The site on this Pseudomonas two-component response regulator poses a problem of mixed chemistry. Aliphatic and aromatic side chains lie among charged ones, on a surface built from both helices and loops. A binder has to cover the greasy parts without stranding polar groups away from water or a partner.

Target sequence: MIASWESVGRIDGNVVIVEDDPTLLRITQYIVEELGAKTVTFETADQALEYLVQSSLHCCIVIADYGVPGQINGMDLVRIVREKWPSVKTLLMSGYPLLPETVPYPTVYLPKPWTVDQLLFSISRLLRPGTPDQKL

Starting minibinder, 71 residues: MTKAERILDELLNGPDIAPEVMVDILEANGIPPQERMQAFLRYPGPSEAQIKKFYRIARYAHEREARLNNQ

Predicted complex (target, then binder):
């Protein structure tokens, strides 16, 4: 079954997007903003982390590409977010094939290239009640 | 240049026609959604208007398929 736009749900809050491909960044922004989000975008995970340290209370979702430049990559960012801000939901995108078991639980993993349907389905999984928080 | 890349280039540089028509052209040429996305991501330096046009194509195609699947 393909999720309709209405069935995905509304995003209430800021979505942090980490993607250095400007085309993919804009497409991702269009999709999440149509779901009601405000977006904050970064080309590096380093910059996104700096933002989250100062502003995580307003962030509901982090969408991170694995292969962004900088000191940390997108998987590093997702691991940090899961540890420090477990209420923030995480989506990891990668054009590099990753073993699913290497992705921090409970992060949604979305391989590239994706279609609008695949991104919407991934977001619907983020928004469903009962996404487990990681506990220390 | 692949067939998908050539046709998408023509659509992105052509008149602003209905997304329904652009999806029909892509389907008639056997270009599925994943090929459209791959072709667009390889498109060099698209303008904001071209990105928005591609998004409208992809959004309409998704909505049409969702409606057909739910009938």
């Amino acid at each position: 079954m393909i999720a309709s736009w209405e069935s995905v749900g509304r995003i209430d809050g800021n979505v942090v997007i980490v993607e250095d491909d400007p085309t993919l960044l804009r497409i991702t922004q269009y999709i999440v903003e149509e779901l009601g989000a405000k977006t904050v975008t970064f080309e590096t995970a380093d910059q996104a982390l700096e933002y989250l340290v100062q502003s995580s209370l307003h962030c509901c979702i982090v969408i991170a590409d694995y292969g962004v430049p900088g000191q940390i990559n997108g998987m590093d960012l997702v691991r940090i977010v899961r540890e420090k801000w477990p209420s923030v939901k995480t989506l990891l995108m990668s054009g590099y094939p990753l073993l699913p078991e290497t992705v921090p639980y409970p992060t949604v993993y979305l391989p590239k290239p994706w279609t609008v349907d695949q991104l919407l389905f991934s977001i619907s999984r983020l928004l469903r009640p009962g996404t487990p928080d990681q506990k220390l | 240049m692949t067939k998908a890349e050539r046709i998408l280039d023509e659509l992105l540089n052509g008149p602003d026609i209905a997304p329904e028509v652009m999806v029909d052209i892509l389907e008639a040429n056997g270009i599925p959604p994943q090929e459209r996305m791959q072709a667009f991501l390889r498109y060099p330096g698209p303008s904001e208007a071209q990105i928005k046009k591609f998004y409208r194509i992809a959004r309409y195609a998704h909505e049409r398929e969702a409606r057909l699947n739910n009938q």

The binder meets the site mainly through helices 3 and 4. Each round mutates the baseline, the best design so far, and mutated positions always belong to the binder. All structures and binding effects here are model predictions, not experimental findings.

## Round 1: position 66

Ala66→Val enlarges a helix 4 residue that touches target Ser4. Predicted binding improves, and the variant becomes the baseline. Valine keeps Ser4 and also reaches target Ile2, so the gain probably comes from covering more nonpolar surface.

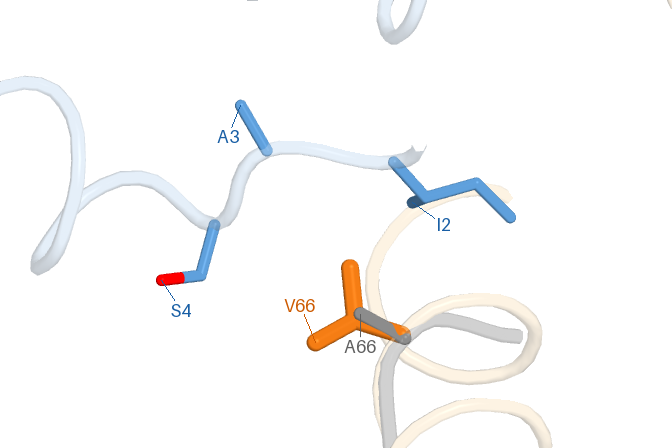
Ala66→Val beside target Ile2, Ala3 and Ser4, with the old side chain gray, the new one orange and target residues blue. Only one of the repeated predictions is pictured each time, with dashes for its possible hydrogen bonds; the text goes by what most predictions agree on, which may be fewer bonds.

## Round 2: positions 58 and 69

Ala58→Leu/Asn69→Arg changes two helix 4 residues: Ala58 only grazes target Val116, and Asn69 touches target Ile2. The pair's predicted affinity exceeds the baseline's, and both are carried forward. Leu58 settles against Val116, Arg69 keeps Ile2, and binder Asn70 gains contacts with target Met1 and Ile2. Filling space beside Val116 plausibly helps, but neither mutation can be credited alone.

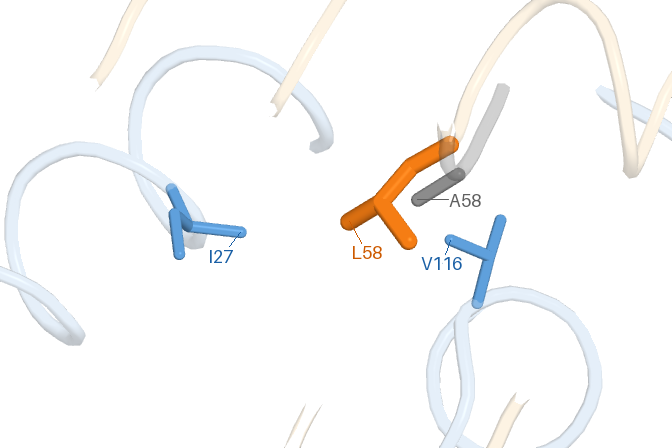
Ala58→Leu with target Ile27 and Val116.

## Round 3: position 47

Ser47→Thr alters a loop residue with no steady target contact. After this mutation, the binder is expected to roughly match the baseline, which stays. Threonine finds no partner either, so its extra methyl group probably has little to act on.

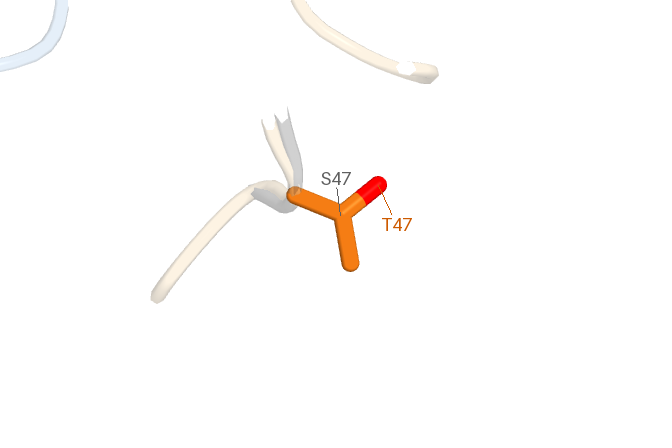
Ser47→Thr, with no target residue near enough to draw.

## Round 4: position 62

His62→Lys replaces a helix 4 ring that touches target Ile2, Trp5, Val116, Asp117 and Leu120 and hydrogen-bonds to the Ala3 backbone. Introduced into the baseline, it greatly loosens predicted binding and is set aside. Lysine keeps the hydrogen bond and adds a salt bridge to Asp117, but loses Ile2 and Leu120. An ion pair apparently cannot make up for the fit of a compact ring.

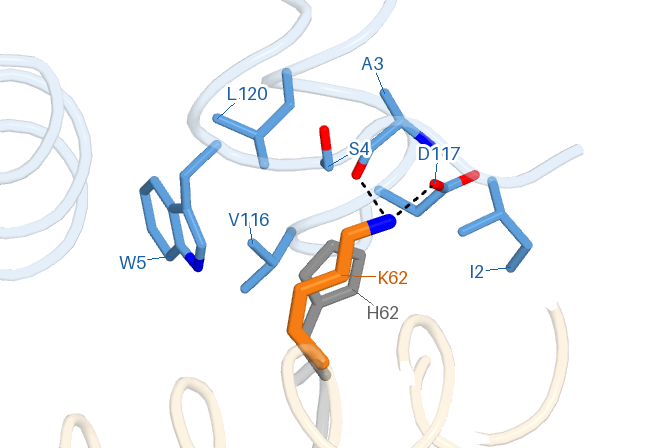
His62→Lys among target Ile2, Ala3, Trp5, Val116, Asp117 and Leu120.

## Round 5: position 70

Asn70→Tyr changes a loop residue that touches target Met1 and hydrogen-bonds to the Ile2 backbone. The prediction classes it as roughly affinity-neutral, so the baseline stands. Tyrosine retains the hydrogen bond and trades Met1 for packing against Ile2, seemingly an even exchange.

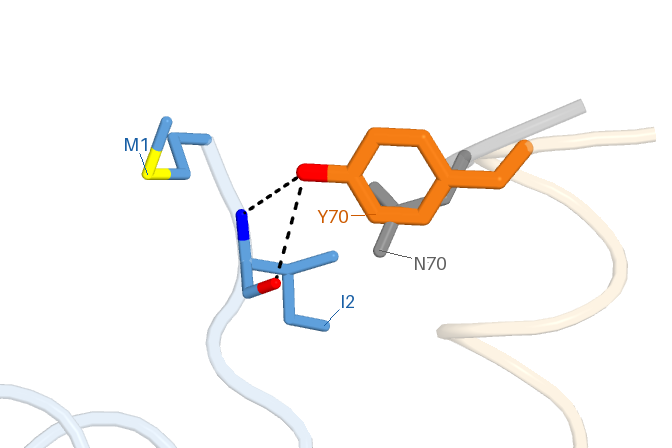
Asn70→Tyr beside target Met1 and Ile2.

## Round 6: positions 37 and 52

Met37→Tyr/Lys52→Pro alters both helices. Met37, in helix 3, contacts target Ile27 and Trp114, while Lys52, in helix 4, lies against target Tyr30. Predicted binding is severely impaired, and neither mutation is kept. The variant cannot be placed reliably on the target. Proline lacks the amide hydrogen a helix needs and is a natural suspect, but tyrosine could also contribute.

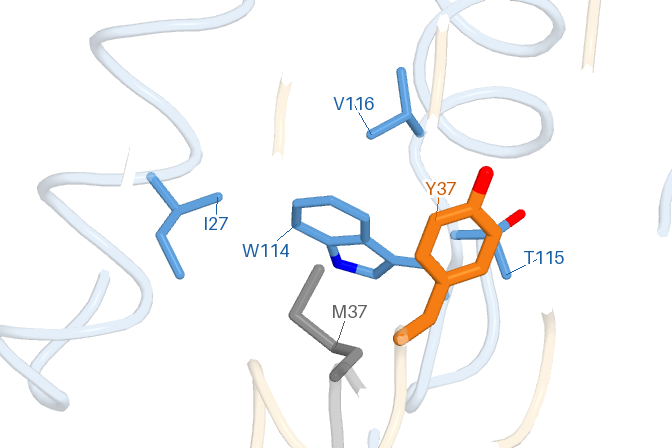
Met37→Tyr, overlaid on the baseline's pose, with target Ile27, Trp114, Thr115 and Val116.

## Round 7: position 55

Tyr55→Gln removes a helix 4 ring that rests against target Tyr30, Ile31 and Glu34 and hydrogen-bonds to Glu34. The resulting affinity is predicted to trail the baseline's by a wide margin, and tyrosine stays. No dependable binding geometry emerges. Glutamine can donate hydrogen bonds, but presumably cannot replace the broad aromatic face.

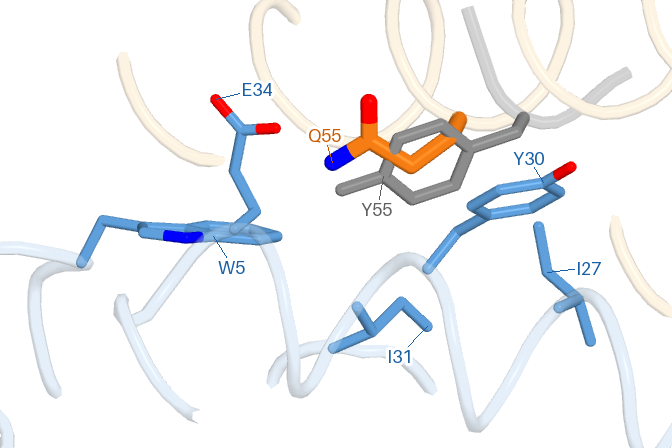
Tyr55→Gln near target Tyr30, Ile31 and Glu34.

## Round 8: position 41

Leu41→Trp enlarges a helix 3 residue that contacts target Thr23 and Leu24. After this mutation, the binder is expected to suffer a large loss of affinity, so the baseline holds. Tryptophan keeps Leu24 and reaches target Lys112, Pro113 and Trp114, but gives up Thr23, while binder Met37 loses target Ile27. The bulky ring may disturb the seating of helix 3 even as it touches more residues.

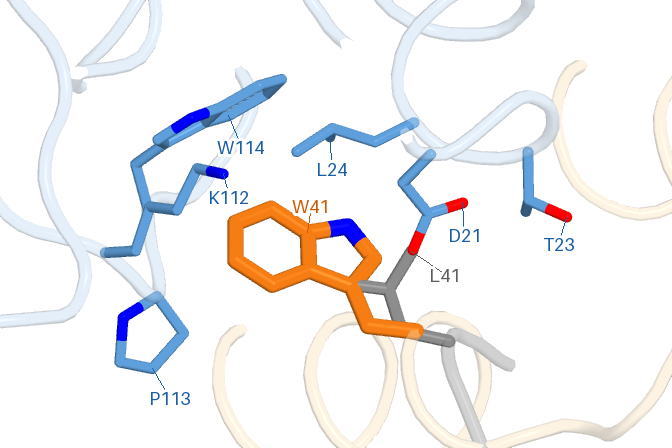
Leu41→Trp with target Thr23, Leu24, Lys112, Pro113 and Trp114.

## Round 9: position 55

Tyr55→Lys puts a positive charge in place of the ring that meets target Tyr30, Ile31 and Glu34. Built into the baseline, it sharply loosens predicted binding and is discarded. Again the binder's placement is uncertain. Lysine could in principle pair with Glu34, but like glutamine it is flexible and nonaromatic, which suggests that the ring itself matters.

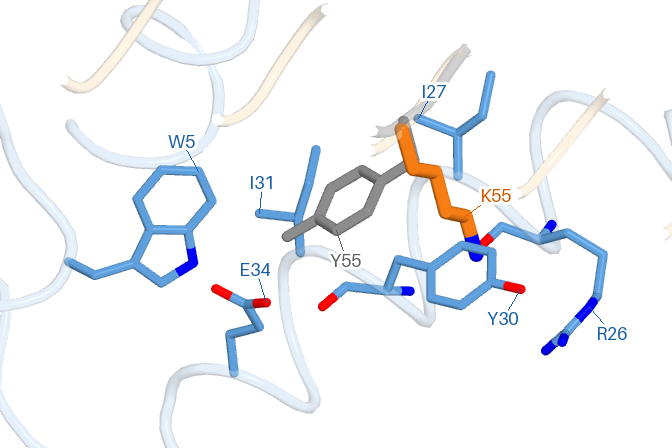
Tyr55→Lys, overlaid on the baseline's pose, with target Tyr30, Ile31 and Glu34.

## Round 10: position 41

Leu41→Tyr places a smaller aromatic where leucine meets target Thr23 and Leu24. It is classed as strongly affinity-reducing in the prediction, and leucine remains. Tyrosine touches target Leu24 and Lys112 but loses Thr23, and binder Met37 again parts from target Ile27. The shared pattern suggests that both rings are the wrong shape for this space.

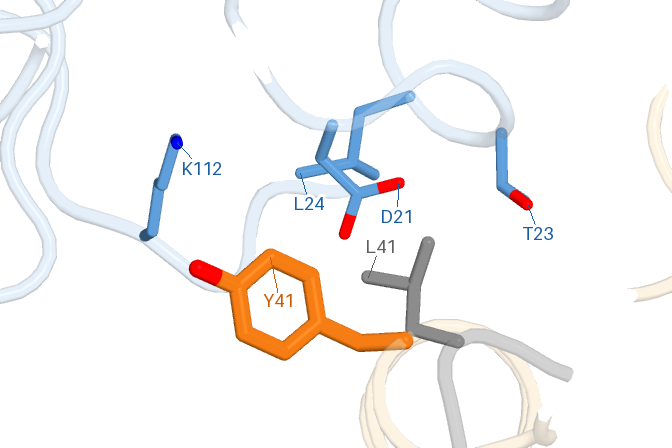
Leu41→Tyr with target Asp21, Thr23, Leu24 and Lys112.

## Round 11: position 66

Val66→Thr swaps a methyl for a hydroxyl on the side chain touching target Ile2 and Ser4. Predicted binding is heavily impaired, so valine is retained. Threonine keeps only Ser4, as alanine did, and binder Asn70 loses target Met1. Because valine and threonine have nearly the same shape, polarity beside Ile2 is the likely problem.

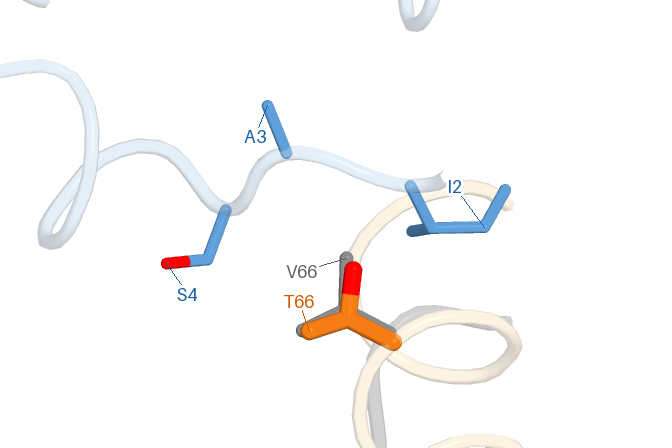
Val66→Thr beside target Ile2, Ala3 and Ser4.

## Round 12: position 70

Asn70→Ser shortens the loop residue that meets target Met1 and the Ile2 backbone. Its predicted affinity about equals that of the baseline, which is unchanged. Serine makes no lasting target contact, implying that these interactions between chain ends contribute little.

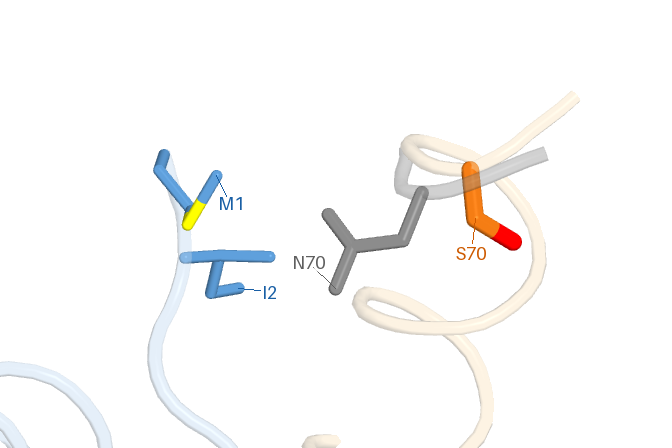
Asn70→Ser with target Met1 and Ile2.

## Round 13: position 59

Arg59→Glu reverses the charge of a helix 4 residue that lies against target Trp5 and forms a salt bridge with Glu34. After the reversal, the binder is expected to lose much of its affinity, and arginine stays. Glu59 loses Trp5 and brings its negative charge close to Glu34. Repulsion probably compounds the loss of the bridge and the packing.

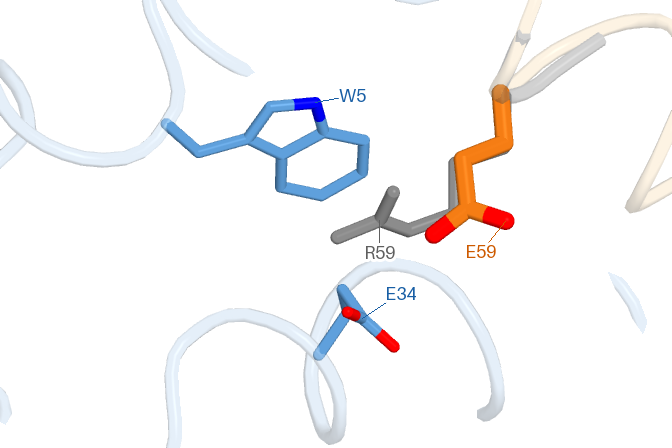
Arg59→Glu with target Trp5 and Glu34.

## Round 14: position 59

Arg59→Trp offers an uncharged ring in place of the arginine contacting target Trp5 and Glu34. Placed in the baseline, it loosens predicted binding, though less than glutamate, and is not kept. Tryptophan touches both residues plus target Val116 and Leu120, but cannot form the salt bridge. The added packing seems to compensate only in part.

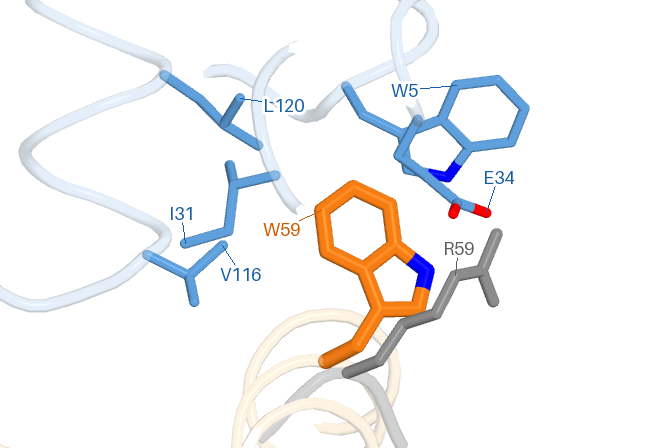
Arg59→Trp among target Trp5, Glu34, Val116 and Leu120.

## Round 15: positions 52 and 58

Lys52→Arg/Leu58→Met makes two conservative changes in helix 4, at residues touching target Tyr30 and Val116, respectively. The pair is predicted to be affinity-reducing, and the baseline stands. Both new residues keep those partners, although some contacts shift elsewhere. The contacts offer no clear explanation, and blame cannot be assigned to either mutation.

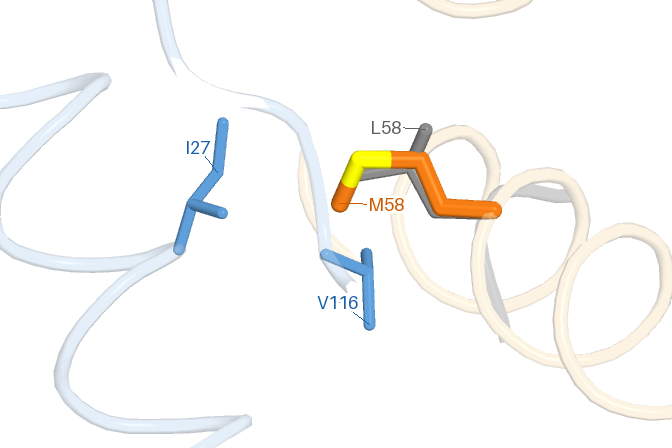
Leu58→Met with target Ile27 and Val116.

## Round 16: position 37

Met37→Phe puts a ring where methionine contacts target Ile27 and Trp114. Predicted binding improves, giving a new baseline. Phenylalanine keeps both partners and adds target Leu24, although binder Phe54 loses target Ile27. A rigid, nonpolar ring probably fills this hydrophobic patch better. That casts more suspicion on the proline in round 6, without clearing tyrosine's hydroxyl.

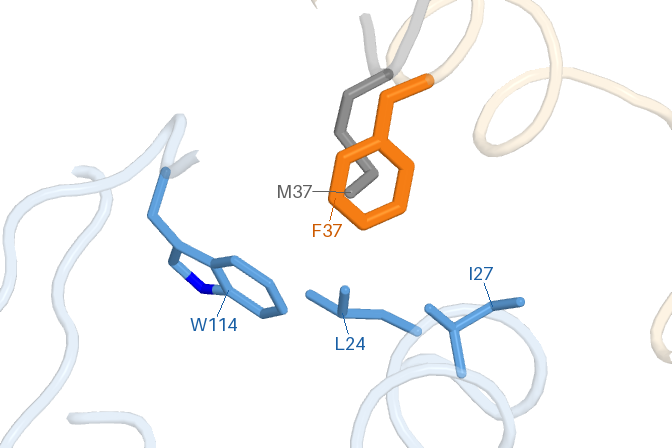
Met37→Phe with target Leu24, Ile27 and Trp114.

## Round 17: positions 34 and 59

Gln34→His/Arg59→Asn changes a helix 3 residue that brushes target Pro113, Trp114 and Thr115, along with the arginine that meets target Trp5 and Glu34. Predicted affinity falls far behind the baseline's, and both are dropped. No trustworthy pose is found. Losing the salt bridge would fit the other results at position 59, but histidine's share is unknown.

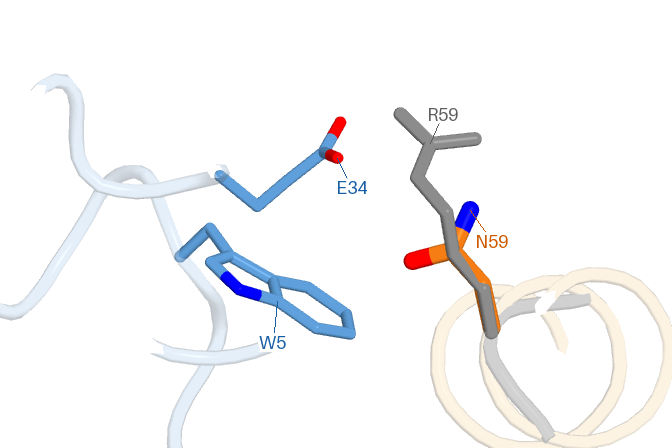
Arg59→Asn, overlaid on the baseline's pose, with target Trp5 and Glu34.

## Round 18: position 36

Arg36→Leu removes a charge from a helix 3 position with no steady target contact. After this mutation, the binder is expected to gain affinity, and it becomes the baseline. Leucine also stays clear of the target, but binder Gln34 now rests against target Thr115, and binder Phe54 regains target Ile27. The effect may be indirect, through the binder's own packing; direct contacts do not explain it.

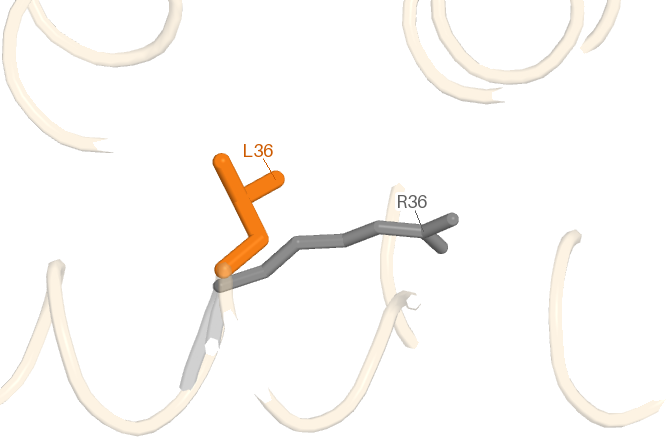
Arg36→Leu, with no target residue within drawing range.

## What the predictions favor

The best design carries Arg36→Leu/Met37→Phe/Ala58→Leu/Ala66→Val/Asn69→Arg. It has a confidently modelled interface and is predicted to bind far better than the start.

Final sequence: MTKAERILDELLNGPDIAPEVMVDILEANGIPPQELFQAFLRYPGPSEAQIKKFYRILRYAHEREVRLRNQ

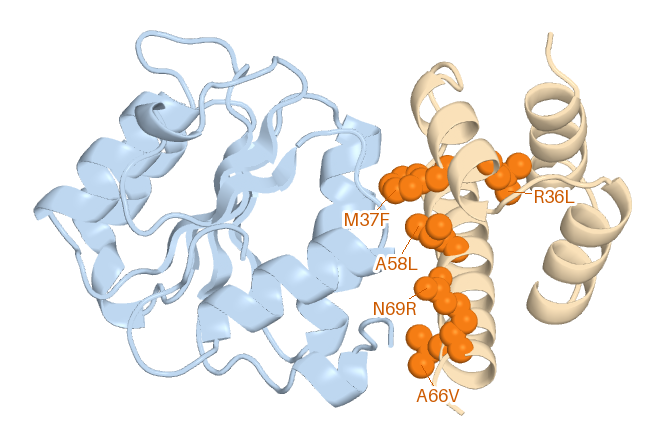
The final complex, with the target pale blue, the binder pale orange and side chains that differ from the start as orange spheres.

Along binder helix 4, the predictions favor Tyr55 against target Tyr30, Ile31 and Glu34, the positive Arg59 beside target Trp5 and Glu34, and the compact His62 ring near target Ala3, Val116 and Asp117. Nonpolar Val66 suits target Ile2. Leu58 covers target Val116, though it was never tested alone.

On helix 3, they favor phenylalanine at 37, against target Ile27 and Trp114, and leucine at 41, against target Thr23 and Leu24. Leucine is also preferred at 36, outside the interface, while loop positions 47 and 70 tolerate the changes tried.

They argue against large rings at 41, flexible polar chains at 55, lysine at 62, a hydroxyl at 66 and the loss of positive charge at 59, especially its reversal. Proline within helix 4 is suspect too. Extra contacts are favored when they fit the local shape and polarity and leave the key interactions intact.